The target is a beta/gamma crystallin 'Greek key' domain-containing protein from Bacillales: MIYNHLGYDLDVRASVNTFYEHINGDGHKYTLLSGESQEYVGDWWNDRISSVRVGPKTLVILFEHRGFKGRIKYLENLGDTPQLFNIHQGWSNDKISSIVTYRLC

The starting binder is a nanobody (VHH): QVQLQESGGGLVQPGGSLRLSCAASGFTGIQFVDSWVRQAPGEGREWVSSIIWSDGDTYYDDSVKGRFTIARDNVKNTLYLLMDSLKSDDTAVYYCTTLRYDERRGPFYAVWGQGTQVTVSS

A model of the two together, with the target as the first chain:
Amino acid sequence: MIYNHLGYDLDVRASVNTFYEHINGDGHKYTLLSGESQEYVGDWWNDRISSVRVGPKTLVILFEHRGFKGRIKYLENLGDTPQLFNIHQGWSNDKISSIVTYRLC
Amino acid sequence: QVQLQESGGGLVQPGGSLRLSCAASGFTGIQFVDSWVRQAPGEGREWVSSIIWSDGDTYYDDSVKGRFTIARDNVKNTLYLLMDSLKSDDTAVYYCTTLRYDERRGPFYAVWGQGTQVTVSS
């Protein structure tokens, strides 16, 4: 059964977003479907995420602190194929604690 | 009909000041985070500042900290960005955006405004 963002079945065409321990999509990984969010990425993943493969038509919003607080970084993929973003530069290098993903279409 | 409308942009000399406004209408759901982002030509969108609805906490990108101030007027339902000590690097289209929580078991959703141009040149 597949639900959309209103608690109904998720769309089978939902984009997959992959979060990686190292840059260039390396290391341990986990996924969120576009439209899912995490108020806290968990103790192991806290301050460990270094790259993100953003699925098609998806906005990923990265937050410095848990509970969707702190500094923000936007990763926007308007395309039809997944796009890899390295977040190792600037404030976001190993500083991510909460995440929102949003399906653009 | 959901709308965000930015205003207050313009042409200003380095060292000058501007106040941007963002008026919101037609929204439902719980306000969560209101933000300013900017986009220079050929660049991606860059987060500038945010204010958290629940506690009023504010956050700033390092490039604007100490020069910009984000504020809300909850009576007018208006978000502001007070920009002082403007530099040429601040030239961009400025957008406001709101992140809302939908209690109907929905994920968060974001809405973007139309943008207001800020140009800093001598």

Residues are numbered sequentially along each chain shown, not by an antibody scheme. The target's site combines hydrophobic and aromatic strand residues, including Ile61, Ile72, Tyr74, Val100 and Tyr102, with loops around Gly35 and from Phe68 to Arg71.

At the start, the binder's framework covers target Tyr74 with Val37, Trp47 and Trp112. Its CDR1 and CDR2 loops meet the target's Phe68 loop, while CDR3 reaches across the strands to target Gly35 and Ser37. Binder Asp55 and Asp62 form salt bridges with target Lys69 and Arg71, respectively. All structures and binding outcomes here are computed rather than measured.

## Round 1: Tyr59Pro and Phe108Leu

Tighter or looser binding after Tyr59Pro and Phe108Leu?

Prediction: Far looser, so the starting design remains the incumbent, the best so far. In the incumbent, CDR2 Tyr59 rests on target Gly70, and CDR3 Phe108 lies against target Ser37, Phe68 and Val100. The variant cannot be placed reliably on the target. Proline restricts the backbone and leucine offers less flat surface than phenylalanine, so either substitution could be responsible.

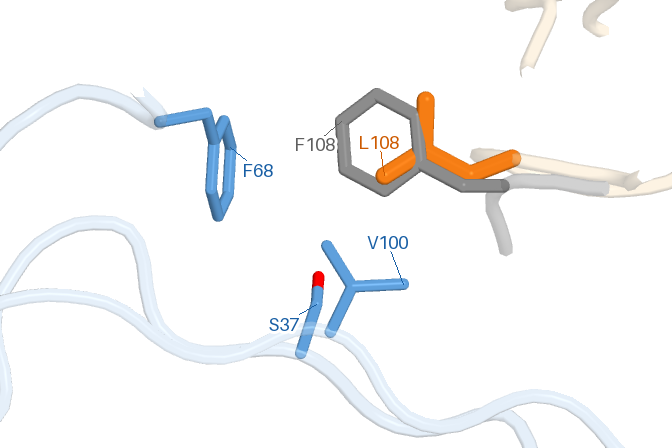
Phe108Leu is shown with the old side chain in gray, the new one in orange, and target Ser37, Phe68 and Val100 in blue. In every panel, a dashed line is a polar contact in that particular model; a bond that most other predictions lack is treated as absent in the text.

## Round 2: Phe32Ile

Suppose Phe32Ile is introduced into the binder. What happens to its binding?

Prediction: It likely improves, and this variant becomes the incumbent. In CDR1, isoleucine keeps the contact that phenylalanine makes with target Phe68, while binder Tyr59 gains contact with target His65. The smaller hydrophobic side chain may let the neighboring CDR2 settle more closely against this target loop.

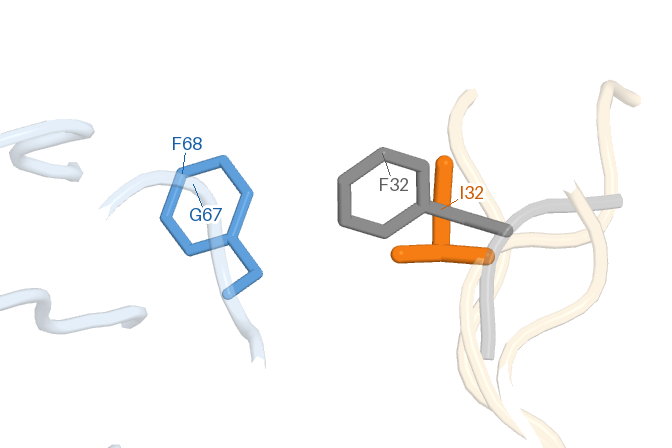
Phe32Ile is shown beside target Gly67 and Phe68.

## Round 3: Ser35Tyr and Tyr59Gly

Should we expect Ser35Tyr and Tyr59Gly to boost binding?

Prediction: No, expect a steep decline. CDR1 Ser35 only grazes target Ile72 and Tyr74, whereas tyrosine, in a different binding pose, lies against target Phe68 and hydrogen-bonds to its backbone. Binder Gly59 loses the ring's contacts with target His65 and Gly70 and just brushes target Glu39. Added bulk at one position and a missing ring at the other may both disfavor the original fit.

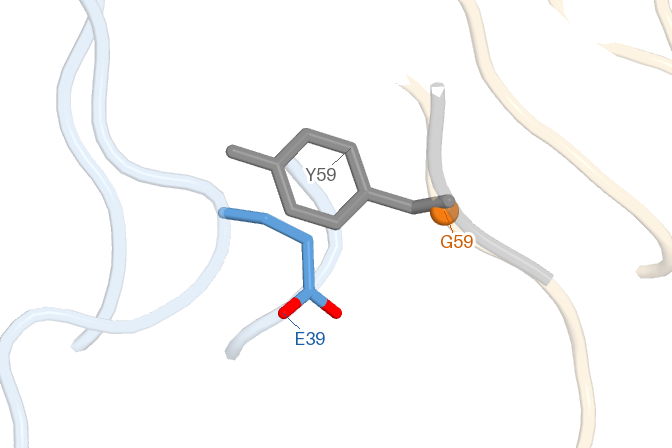
Tyr59Gly is shown near target Glu39, with the old binder laid onto the new pose.

## Round 4: Leu99Trp

Is binding tighter or looser after Leu99Trp?

Prediction: Much looser. In the incumbent, CDR3 Leu99 sits against target Val100. Tryptophan reaches target Phe68 as well, but the binder shifts and its Phe108 loses target Ser37, Phe68 and Val100. The large indole probably competes for a surface that Phe108 already covers.

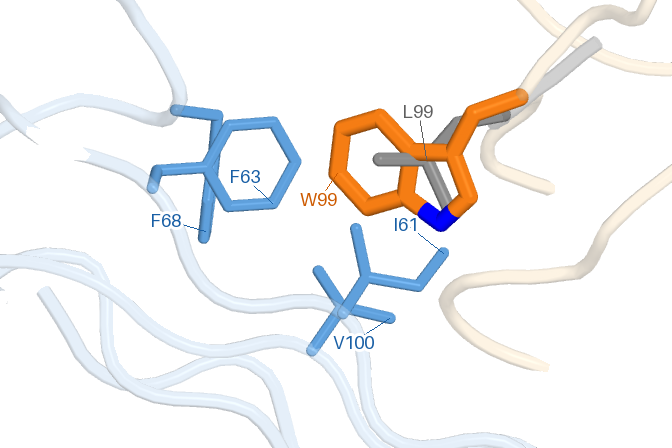
Leu99Trp is shown among target Ile61, Phe63, Phe68 and Val100.

## Round 5: Tyr59Leu and Ala110Met

Suppose the binder receives Tyr59Leu and Ala110Met. How does its binding respond?

Prediction: It probably weakens sharply. Leucine replaces the ring that meets target His65 and Gly70, and methionine lengthens a CDR3 side chain that only skims target Leu59 and Tyr102. No dependable pose emerges, so the new contacts are unknown. Losing Tyr59 is a plausible cause, but crowding by methionine cannot be excluded.

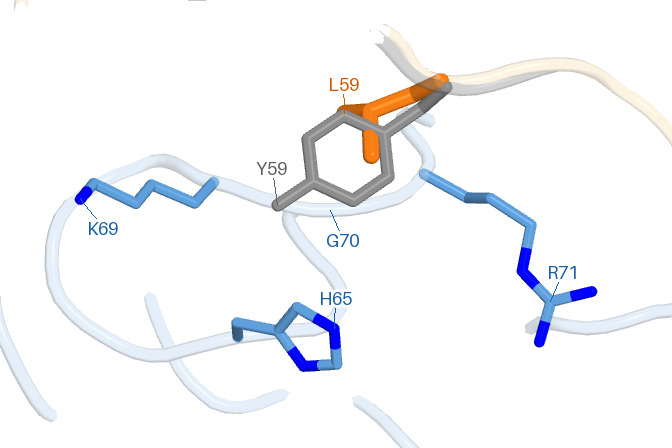
Tyr59Leu is shown with target His65, Lys69, Gly70 and Arg71, with the variant laid onto the earlier design's pose.

## Round 6: Val33Ala and Tyr59Leu

Are Val33Ala and Tyr59Leu likely to boost binding?

Prediction: No, expect a large decline. CDR1 Val33 has only light contact with target Phe63 and Ile72, while binder Tyr59 rests on target His65 and Gly70. With both replaced, the binder's placement is again uncertain. The recurring pattern suggests that a flat ring at position 59 suits the exposed backbone around the target's glycine, although none of these variants changes Tyr59 alone.

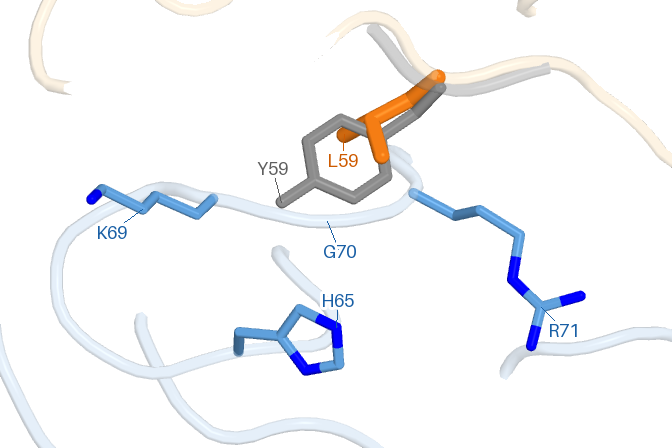
Tyr59Leu appears beside target His65, Lys69, Gly70 and Arg71, with this variant superimposed on the earlier design's pose.

## Round 7: Ser35Leu

Tighter or looser binding after Ser35Leu?

Prediction: Looser. Like serine, leucine only grazes target Ile72 and Tyr74, yet the pose shifts. Binder Arg45 gains a salt bridge to target Glu76, and binder Tyr109 meets target Ile61 and hydrogen-bonds to target Tyr74. Meanwhile, binder Phe108 comes away from target Ser37, Phe68 and Val100, a loss that seems to outweigh those gains.

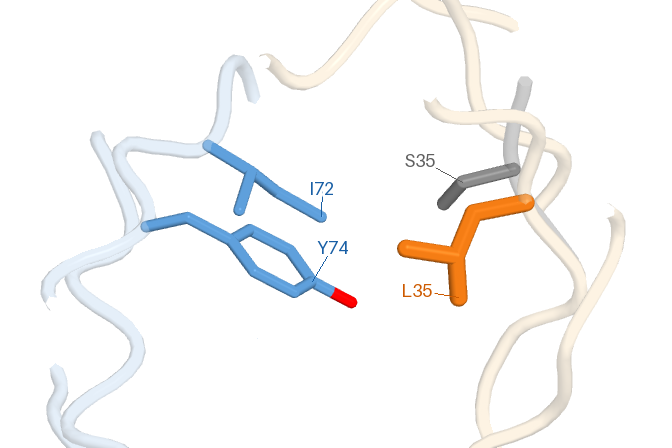
Ser35Leu is shown beside target Ile72 and Tyr74.

## Round 8: Tyr109Phe

Suppose Tyr109Phe is introduced. What happens to binding?

Prediction: Probably little change, and the incumbent stays. CDR3 Tyr109 leans on target Tyr102. Without the hydroxyl, the ring also reaches target Leu59, Ile61 and Tyr74, and a backbone hydrogen bond links the residue to target Tyr102. Binder Arg45 pairs with target Glu76 too. However, binder Tyr59 loses target His65, and binder Phe108 loses target Ser37 and Phe68, so gains and losses appear to cancel.

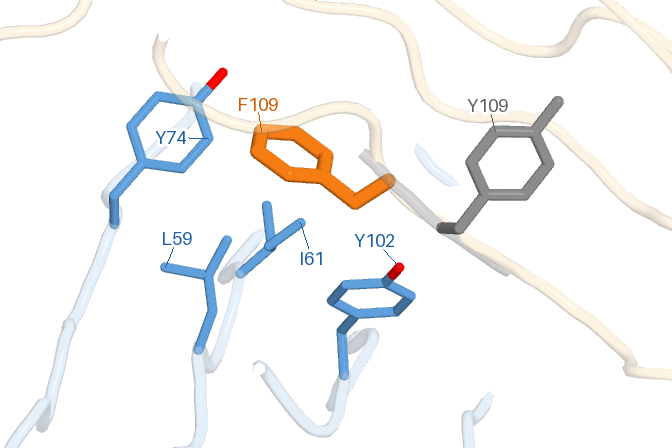
Tyr109Phe is shown among target Leu59, Ile61, Tyr74 and Tyr102.

## Round 9: Ile32Tyr

Should we expect Ile32Tyr to boost binding?

Prediction: No, expect a decline. Isoleucine rests against target Phe68, but tyrosine finds no lasting contact, and binder Tyr59 loses target His65. Together with round 2, this suggests that a compact aliphatic side chain fits here better than an aromatic ring.

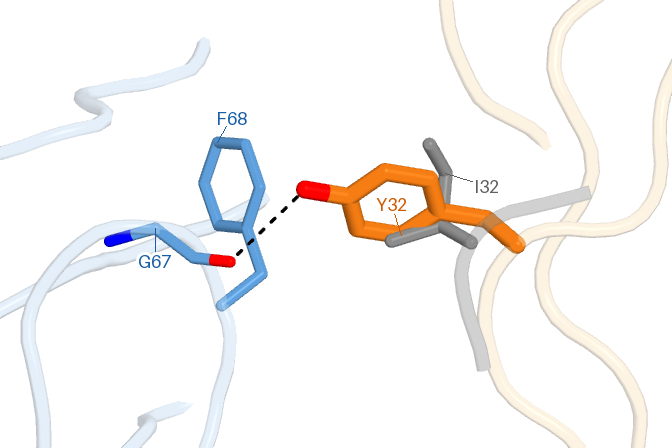
Ile32Tyr is shown beside target Gly67 and Phe68.

## Round 10: Ile32Tyr and Glu103Ile

Tighter or looser binding when Ile32Tyr comes with Glu103Ile?

Prediction: Far looser. In the incumbent, Ile32 meets target Phe68, while CDR3 Glu103 has no stable partner on the target. The variant yields no trustworthy pose. It fares worse than Ile32Tyr alone, which suggests an added cost from Glu103Ile, though the contacts do not explain why.

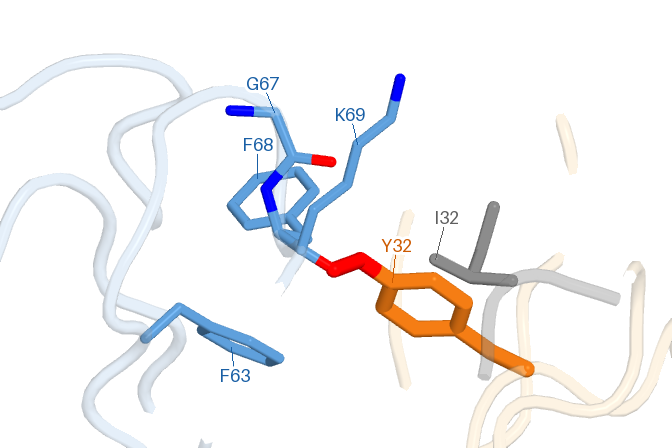
Ile32Tyr is shown with target Phe63, Gly67, Phe68 and Lys69.

## Round 11: Ser35Glu and Tyr109His

Suppose Ser35Glu and Tyr109His are introduced together. What becomes of binding?

Prediction: It probably weakens greatly. Glutamate turns serine's light touch into packing against target Ile72 and a hydrogen bond to target Tyr74. Histidine meets target Ile61 and Tyr74 in place of Tyr102. Binder Leu99 gains target Phe63 and Phe68, and binder Arg45 pairs with target Glu76. Yet binder Phe108 again loses target Ser37, Phe68 and Val100. The resemblance to round 7 points to bulk at position 35, although histidine may contribute.

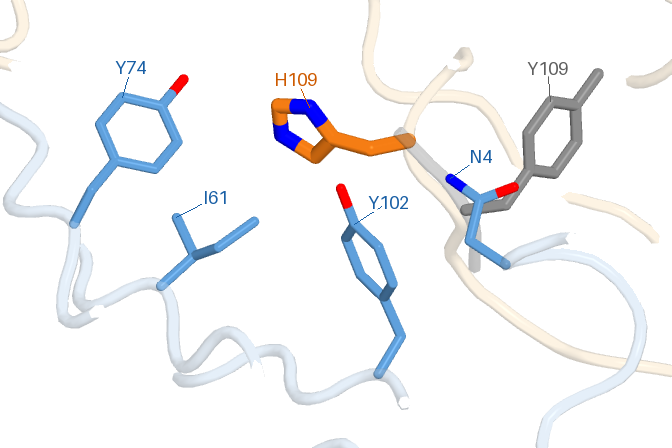
Tyr109His is shown with target Asn4, Ile61, Tyr74 and Tyr102.

## Round 12: Tyr109Lys

Is Tyr109Lys likely to boost binding?

Prediction: No, expect about the same binding. The flexible, charged lysine gives up tyrosine's contact with target Tyr102 and finds no steady replacement. That ring contact therefore seems to contribute little.

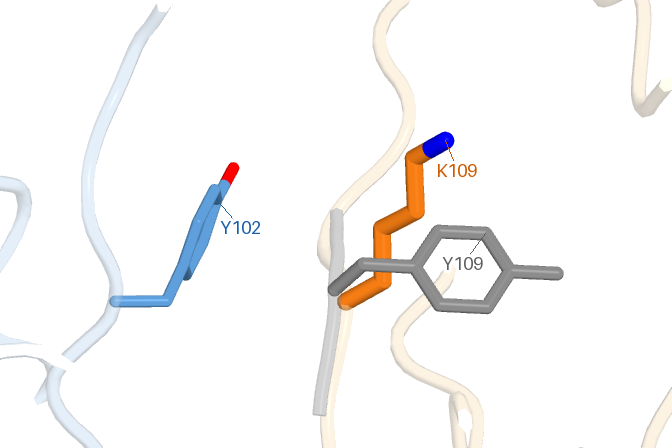
Tyr109Lys is shown near target Tyr102.

## Round 13: Ser54Lys

Tighter or looser binding after Ser54Lys?

Prediction: Neither, really. This CDR2 position makes no persistent target contact as either serine or lysine. The added length and charge are probably accommodated in solvent, and the incumbent still carries only Phe32Ile.

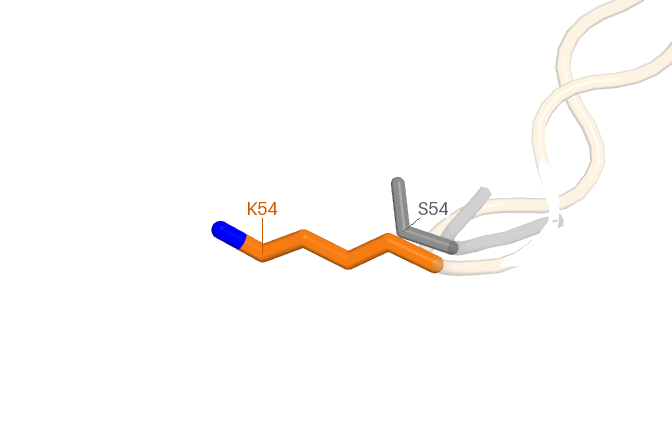
Ser54Lys is shown with no target residue close enough to draw.

## Round 14: Pro107Arg and Tyr109Asp

Suppose Pro107Arg and Tyr109Asp are introduced into CDR3. What happens to binding?

Prediction: It likely improves, and both substitutions join Phe32Ile in the incumbent. Proline brushes target Gly35, and arginine lightly touches target Ser34 as well. Aspartate keeps tyrosine's contact with target Tyr102, while binder Arg45 gains the salt bridge to target Glu76. Replacing a rigid proline may let the loop settle more favorably, but neither substitution is tested alone, so the credit cannot be assigned.

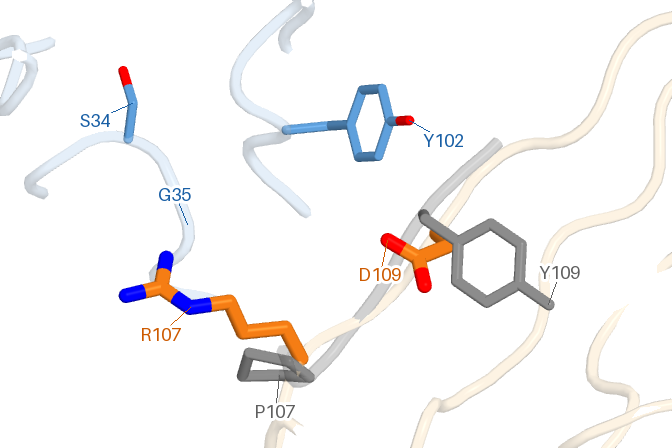
Pro107Arg and Tyr109Asp are shown with target Ser34, Gly35 and Tyr102.

## Round 15: Ala110Pro

Should we expect Ala110Pro to boost binding?

Prediction: Yes, a boost is likely, and the substitution is carried forward. Alanine barely reaches target Tyr102, whereas proline nestles against target Leu59, Ile61 and Tyr102. Its compact, nonpolar ring plausibly fills this hydrophobic patch while stiffening CDR3. The salt bridge from binder Arg45 to target Glu76 disappears, suggesting that it is dispensable.

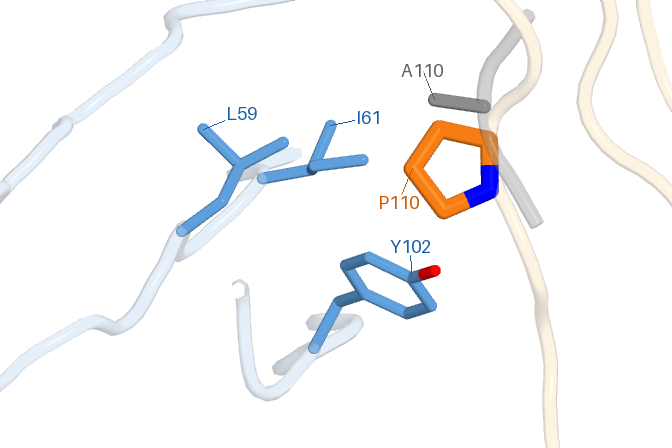
Ala110Pro is shown beside target Leu59, Ile61 and Tyr102.

## Round 16: Arg104Met

Does Arg104Met make binding tighter or looser?

Prediction: Neither to any real degree, so arginine stays. Neither side chain engages the target steadily from this part of CDR3, which suggests that the positive charge matters little to the interface.

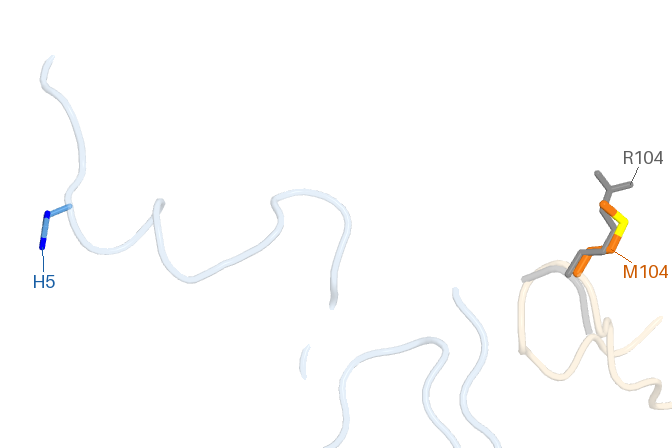
Arg104Met is shown near target His5.

## Round 17: Arg105Leu

Suppose the binder receives Arg105Leu. How does its binding respond?

Prediction: Probably hardly at all, and the incumbent stays. Like its CDR3 neighbor, Arg105 has no lasting target contact, and leucine creates none. A hydrophobic side chain presumably offers little without a surface to bury against.

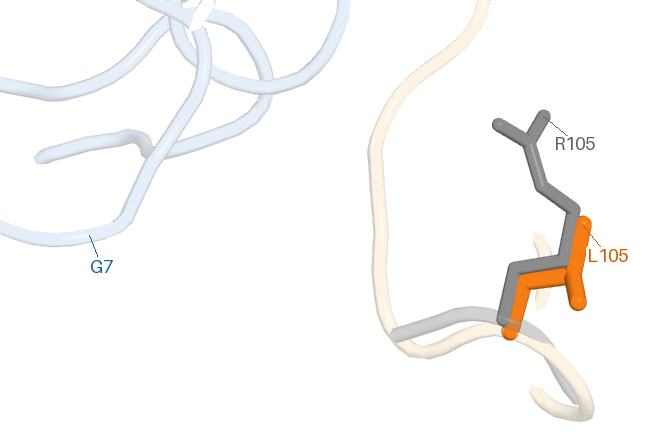
Arg105Leu is shown near target Gly7.

## Round 18: Asp55Ile

Can we expect Asp55Ile to boost binding?

Prediction: No, expect a large decline. CDR2 Asp55 forms a salt bridge with target Lys69, which the uncharged isoleucine merely grazes. The pose shifts, and binder Asp109 loses target Tyr102. The charge pair probably helps align the whole binder, so its removal is felt as far away as CDR3.

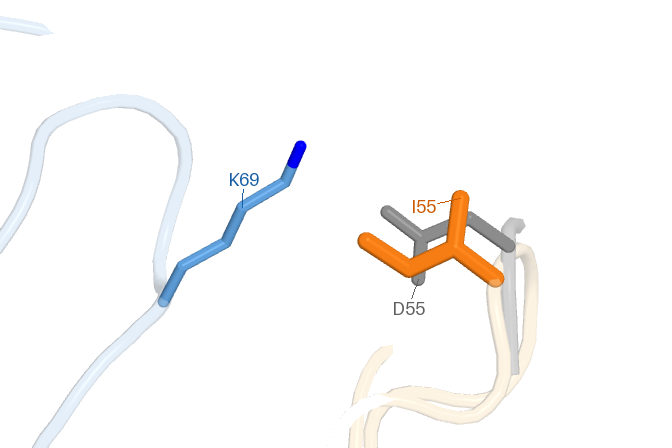
Asp55Ile is shown beside target Lys69.

## Round 19: Asp109Leu

Tighter or looser binding after Asp109Leu?

Prediction: Much the same, so aspartate stays. Both side chains rest against target Tyr102. Because a nonpolar residue of similar shape serves about as well, the negative charge seems unnecessary here.

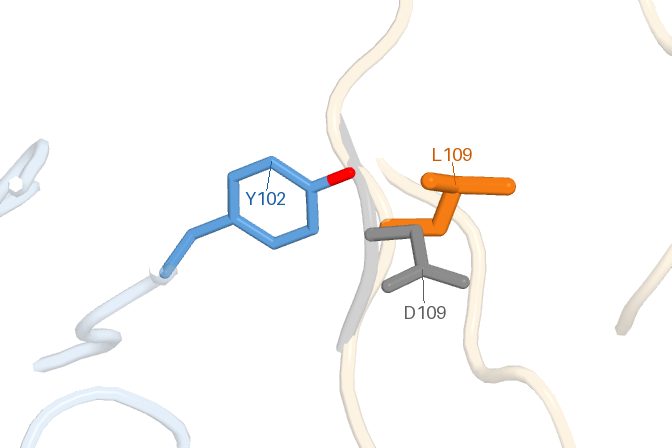
Asp109Leu is shown beside target Tyr102.

## The resulting design

The best design overall carries Phe32Ile, Pro107Arg, Tyr109Asp and Ala110Pro. It is predicted to bind far better than the start, and its interface is modelled with confidence.

Its sequence is: QVQLQESGGGLVQPGGSLRLSCAASGFTGIQIVDSWVRQAPGEGREWVSSIIWSDGDTYYDDSVKGRFTIARDNVKNTLYLLMDSLKSDDTAVYYCTTLRYDERRGRFDPVWGQGTQVTVSS

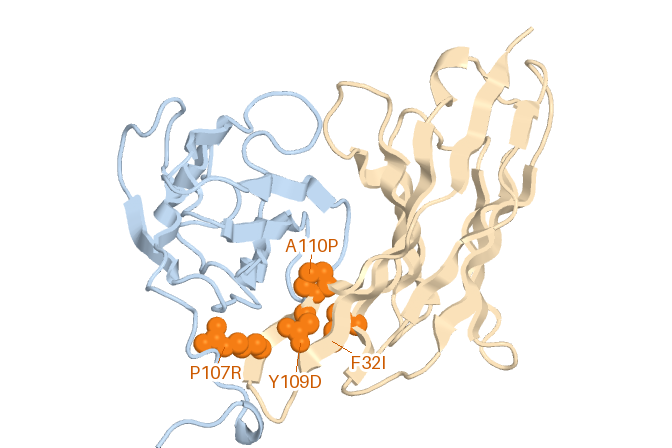
The whole final complex is shown with the target in pale blue, the binder in pale orange, and the side chains that differ from the start as orange spheres.

## What this target wants from a binder

On the target's strands, the predictions favor well-fitted hydrophobic cover. Framework Val37, Trp47 and Trp112 gather around target Tyr74, though no round varies them. In CDR3, leucine is preferred to tryptophan at position 99 beside target Val100, and proline at 110 suits target Leu59, Ile61 and Tyr102. Binder Phe108 appears central, since every variant that pulls its ring entirely away from target Ser37, Phe68 and Val100 is predicted to bind more weakly.

On the target's loops, the predictions favor aliphatic isoleucine at binder position 32, an acidic side chain at 55 facing target Lys69, and probably a tyrosine ring at 59 against target His65 and Gly70. In the best design, binder Ile52 also meets target Lys69, binder Asp62 pairs with target Arg71, and binder Arg107 hydrogen-bonds to the backbone of target Ser34, although their separate contributions are untested.

Binder positions 54, 104 and 105 tolerate the substitutions tried, and 109 accepts varied chemistry. The predictions argue against enlarging the binder's Ser35 or Leu99, placing an aromatic ring at 32, removing the charge at 55, or giving up Tyr59. They favor new contacts that leave the existing ones of binder Phe108 and Asp55 in place.